# Mutating a Minibinder Against Cyclic Pyranopterin Monophosphate Synthase

A binder that covers nonpolar side chains must also accommodate the polar groups around them, which lose water as the complex forms. This site on cyclic pyranopterin monophosphate synthase from *Bordetella pertussis* poses that problem: a helical surface mixes valine and leucine with asparagine, arginine and lysine, next to a largely nonpolar strand.

Target sequence: MSTTPTLSHLDESGQIRMVDVGHKTDTDRVAIARGSVRMNATAYGLLTQPGQGKGEVLNTARVAAVLAAKRCAELIPLCHSLPLAFVGIDFELDEAAHSVHIRATCRTQYKTGVEMEAMTACSVAALTIYDMCKAADKGIVIEQIRLQYKAGGKSGEWRND

The starting 70-residue minibinder: GYDPEEEAAYLVELSENDNLVWIVDKETGEILEVFPNPEEAEEEGAEFKPVEEITGENAEFIKRLIEKLR

All structures and outcomes here are computed predictions, untested in the laboratory.

In the starting model, binder L14, L20, W22 and V34 together cover target V63, V66 and L67, while binder D18 forms salt bridges with target K70 and R71. Binder P36, N37 and E40 meet the target segment from L84 to V87. Binder I31, F61 and L65 rest against target N59, E56 and T60, respectively.

All mutations are in the binder. Each mutant is compared with the parent sequence, the best design so far, and its mutations are carried forward only if it is favored.

## 1. Positions 30, 40 and 69

The mutant combining E30→L, E40→L and L69→V is disfavored by the calculation. Loop residue 30 trades a faint contact with target N59 for packing against target G55. In the binder's helices, L40 still meets target A85 and V69 settles against target L67. These contacts do not explain the decline.

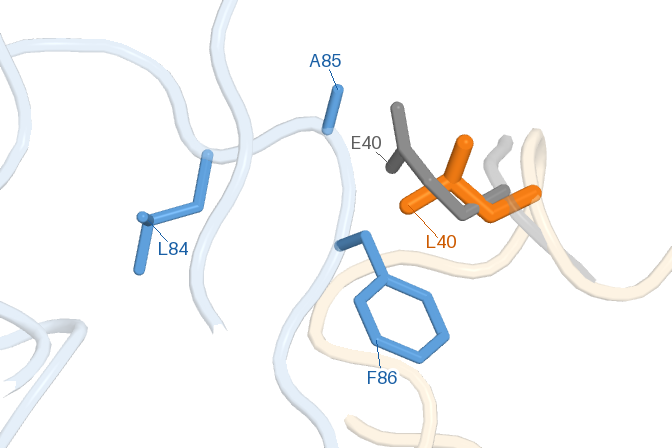
E40→L beside target L84, A85 and F86, with the old side chain gray, the new one orange and target residues blue. Each close-up shows one of several predicted models, with close polar atoms joined by dashes; the text counts only contacts that most of the models share.

## 2. Positions 40 and 61

With E40→D and F61→V, the design is disfavored. The parent's E40 and F61 lie against target A85 and E56, but the mutant cannot be placed reliably on the target. Both replacements are shorter and less suited to helices, so lost reach or helix stability may be responsible.

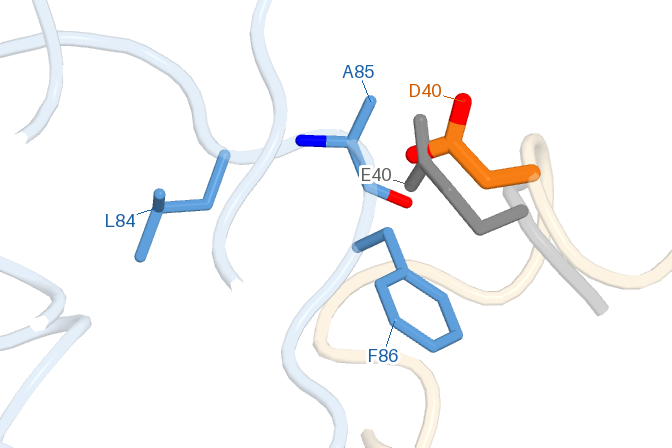
E40→D near target L84, A85 and F86.

## 3. Positions 36, 37 and 61

P36→Q, N37→S and F61→K together leave the calculation essentially indifferent. Loop residue Q36 keeps the backbone hydrogen bond to target K70 and bonds to the backbone of target L84, perhaps replacing the bond lost at position 37. K61 leaves target E56 and only grazes target G51, while binder D18 loses its salt bridge to target K70. The parent sequence stays.

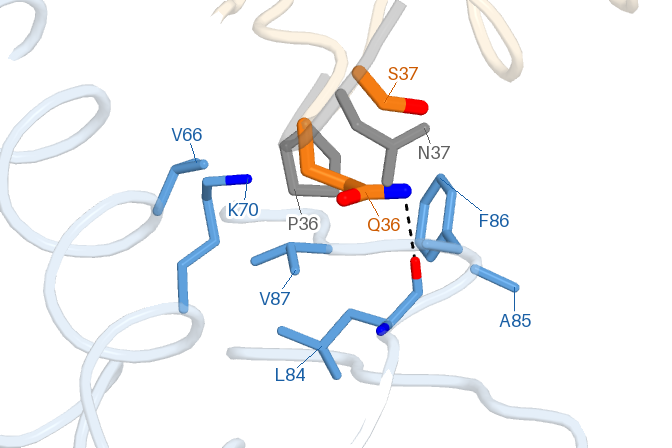
P36→Q and N37→S with target V66, K70 and L84 through V87.

## 4. Positions 7, 19 and 22

The combination E7→A, N19→Y and W22→L is strongly favored by the calculation. In the second strand, N19 only brushes target K70, whereas Y19 makes a backbone hydrogen bond to it. Since that bond uses the main chain, tyrosine may help through its preference for strand geometry.

Some packing actually recedes: L22 scarcely reaches target V63, which the tryptophan covers, and binder L14 leaves target L67. Position 7 has no persistent target contact before or after. No mutation can be credited alone, and all three enter the parent sequence.

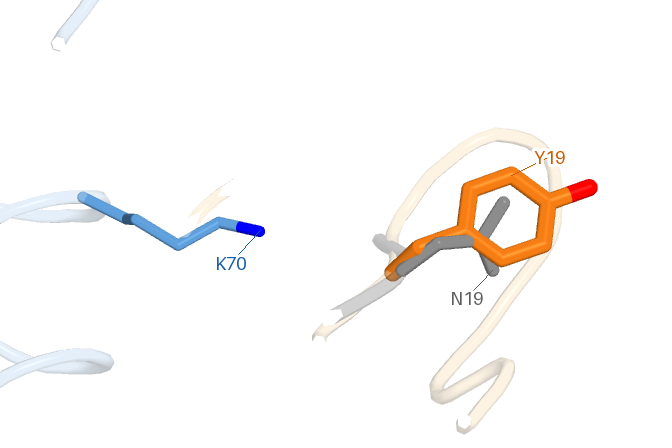
N19→Y beside target K70.

## 5. Positions 31 and 40

Introducing I31→Q and E40→L gives a disfavored mutant. Loop residue I31 hydrogen-bonds through its backbone to target N59; Q31 bonds instead to that residue's backbone. L40 preserves the contact with target A85, but binder P36 and N37 both lose their hold on target L84, a possible source of the penalty.

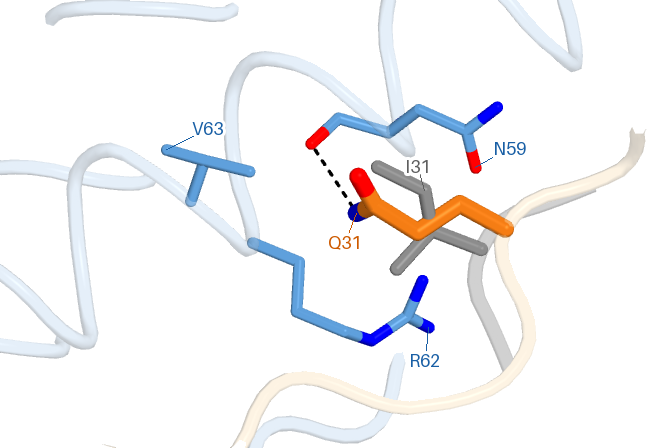
I31→Q with target N59, R62 and V63.

## 6. Positions 30 and 31

E30→T paired with I31→N is disfavored by the calculation. Threonine, like glutamate, hardly meets target N59. N31 retains isoleucine's contacts there and adds a backbone hydrogen bond to target R62, and packing grows elsewhere. The contacts alone do not account for the result; the cost of stripping water from a polar amide may contribute.

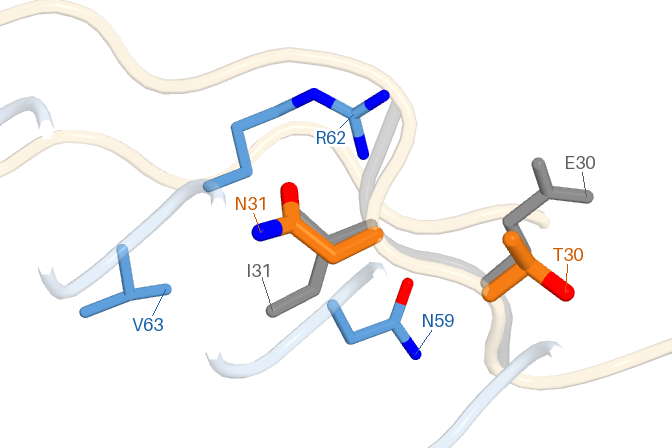
I31→N and E30→T near target N59, R62 and V63.

## 7. Positions 22 and 40

When L22→E accompanies E40→V, the calculation strongly disfavors the design. No dependable bound arrangement emerges. In the parent, L22 skims target V63 and E40 lies against target A85. Glutamate at 22 would bring charge near a nonpolar patch, and branched valine could unsettle the binder's first helix.

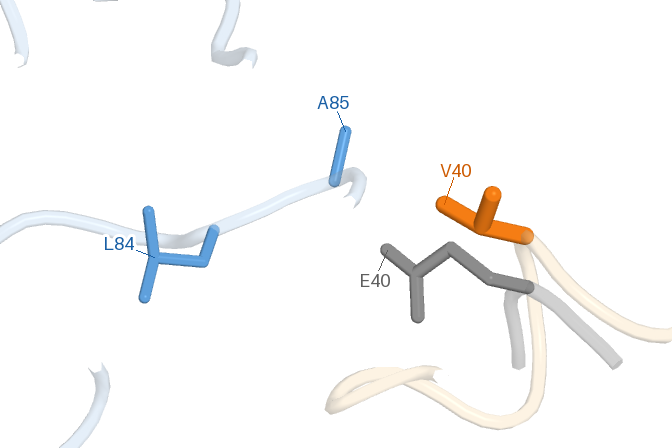
E40→V beside target L84 and A85.

## 8. Positions 20, 36 and 61

The mutant carrying L20→V, P36→Y and F61→R is strongly disfavored, and its position on the target is uncertain. The parent packs L20 against target L67, P36 against target K70, L84 and V87, and F61 against target E56. Valine may fall short, or tyrosine may crowd the space that compact proline fills, but the effects cannot be separated.

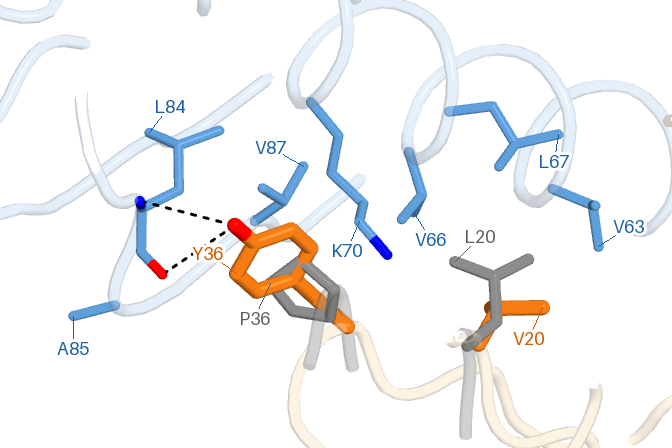
P36→Y and L20→V with target V63, V66, L67, K70, L84, A85 and V87.

## 9. Positions 37 and 61

N37→E and F61→K are jointly disfavored by the calculation. Both create salt bridges, E37 with target K70 and K61 with target E56. In exchange, the binder gives up asparagine's hydrogen bond to the backbone of target L84 and the aromatic ring at 61. Surface ion pairs compete with water and may not repay those losses.

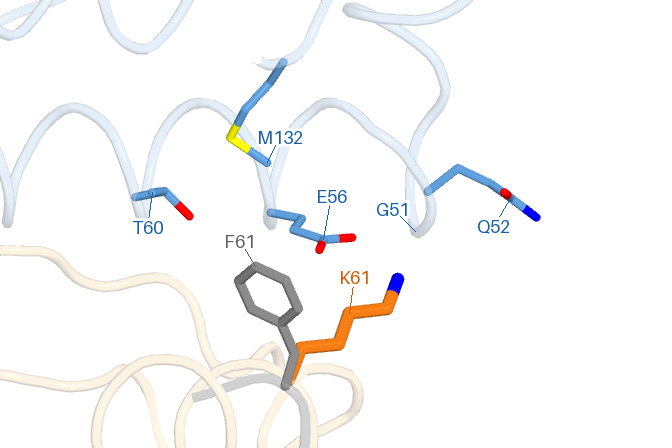
F61→K among target G51, Q52, E56, T60 and M132.

## 10. Positions 19 and 34

Combining Y19→E with V34→Y produces a strongly disfavored design, with no trustworthy model of the complex. In the parent, Y19 bonds through its backbone to target K70, and V34, in the third strand, fits against target R62 and V66. Tyrosine may be too bulky for that fit, while glutamate may support the second strand less well.

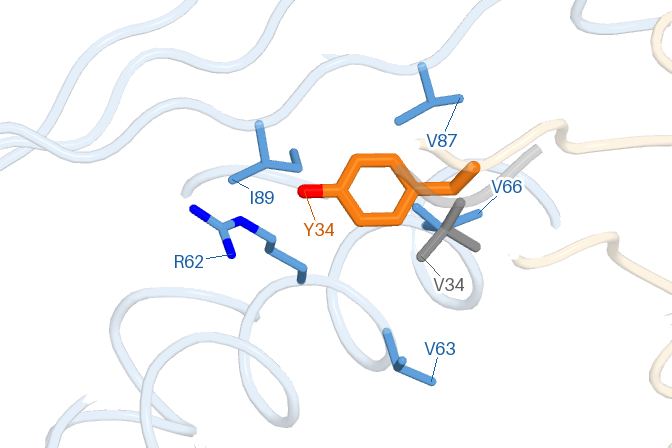
V34→Y with target R62, V63, V66, V87 and I89.

## 11. Positions 33 and 44

The pair E33→Q and E44→A is favored by the calculation. Strand residue 33 remains at the fringe of target R62 and F86, and helix residue 44 has no lasting target contact in either form, so the contacts offer no explanation. Removing negative charge might ease repulsion within this acidic binder. Both mutations join the parent sequence.

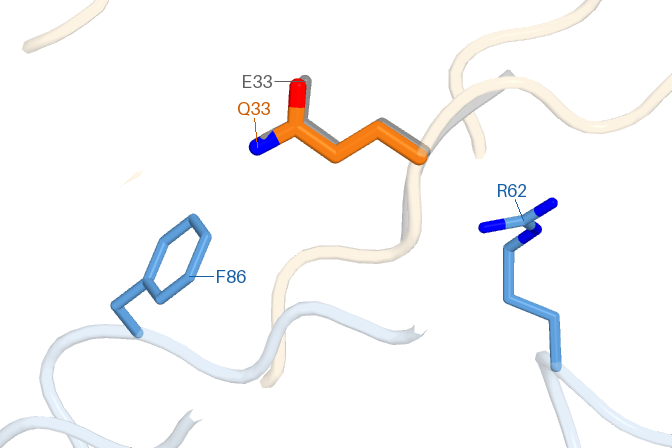
E33→Q near target R62 and F86.

## 12. Positions 30 and 60

With E30→D and E60→D, the mutant is slightly favored. Where E30 only grazes target N59, the shorter D30 forms a hydrogen bond, a plausible source of the small gain. Binder D60, like E60, makes no steady target contact. Binder I62 gains packing against target N59, although binder G29 loses its backbone bond there and binder L65 leaves target V63. Both mutations are kept.

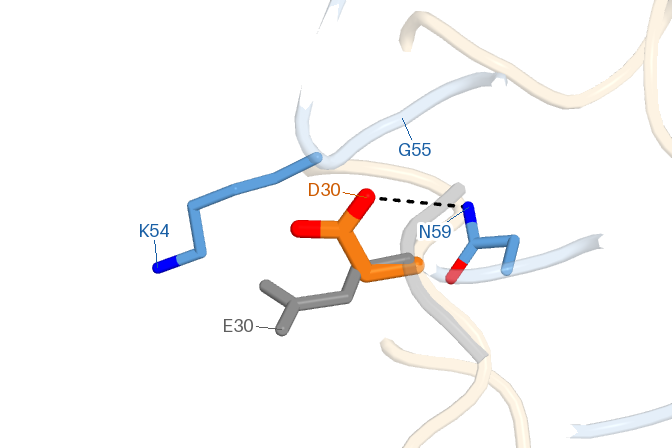
E30→D with target K54, G55 and N59.

## 13. Positions 31 and 61

I31→S together with F61→H is disfavored. Serine adds side-chain hydrogen bonds to target N59 and R62, and histidine bonds to target T60 and the backbone of target E56. However, target N59 loses isoleucine's packing and its bond with binder D30, and binder V34 leaves target V63. The new polar contacts apparently do not compensate.

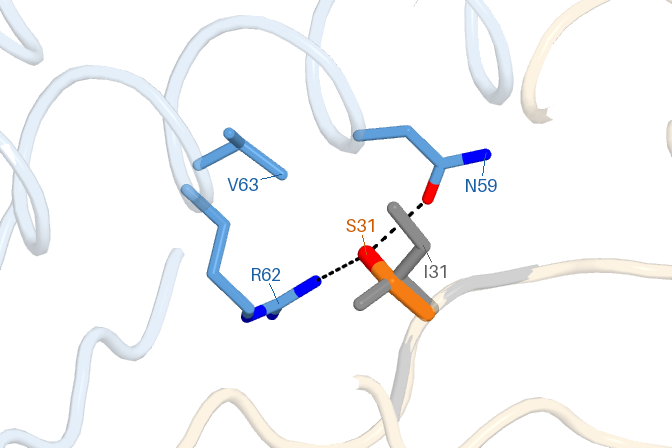
I31→S beside target N59, R62 and V63.

## 14. Positions 31, 36 and 61

Given I31→Q, P36→V and F61→N, the calculation strongly disfavors the mutant and finds no convincing placement. The parent residues pack against target N59, the target's K70, L84 and V87 cluster, and target E56, respectively. Making two nonpolar side chains polar while removing proline's restraint on the loop may undermine the interface broadly.

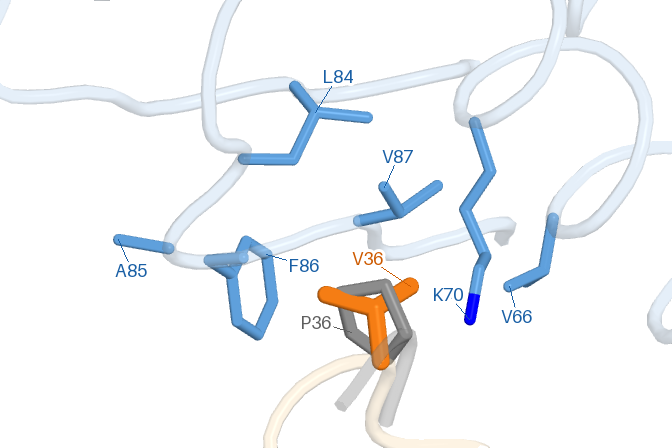
P36→V with target V66, K70 and L84 through V87.

## 15. Positions 12 and 30

The mutant with V12→I and D30→E is disfavored by the calculation. Position 12, in the first strand, stays out of steady contact. Glutamate at 30 loses aspartate's hydrogen bond to target N59; binder I62 also leaves that residue, while binder G29 regains its backbone bond. This fits a preference for aspartate, though I12 could affect the fold.

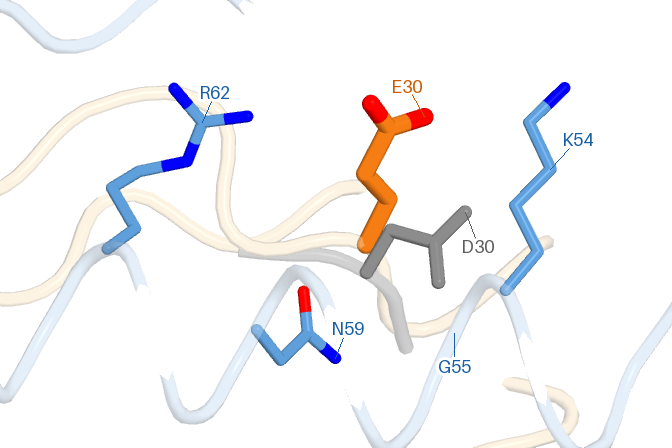
D30→E near target K54, G55, N59 and R62.

## The resulting design

The best design is mutant 12, which carries E7→A, N19→Y, W22→L, E30→D, E33→Q, E44→A and E60→D. The calculation strongly favors it over the start and predicts its interface with confidence.

Final sequence: GYDPEEAAAYLVELSENDYLVLIVDKETGDILQVFPNPEEAEEAGAEFKPVEEITGENADFIKRLIEKLR

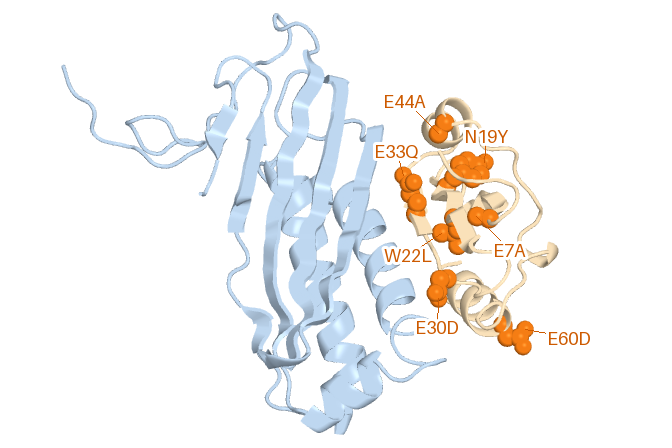
The final complex, with the target pale blue, the binder pale orange and side chains that differ from the start as orange spheres.

## What this target wants from a binder

The predictions favor moderately sized nonpolar side chains over target V63, V66 and L67, supplied by binder L20, V34 and L69. Binder F61 and L65 extend the packing to target E56 and T60. Around target K70, the favored arrangement combines acidic D18, which also pairs with target R71, with backbone hydrogen bonds from binder Y19 and P36. The backbone of target L84 takes an amide partner, binder N37, although Q36 fills that role in one comparable mutant. At target N59, the predictions favor a short acid at binder position 30 beside nonpolar I31.

Disfavored mutants suggest avoiding polar side chains at binder position 31, bulky rings at 34 or 36, negative charge at 19 or 22, and replacement of E40. No mutant that replaces F61 improves on its parent. Because every mutant carries several mutations, these preferences remain inferences, but added salt bridges or hydrogen bonds do not by themselves ensure better predicted binding.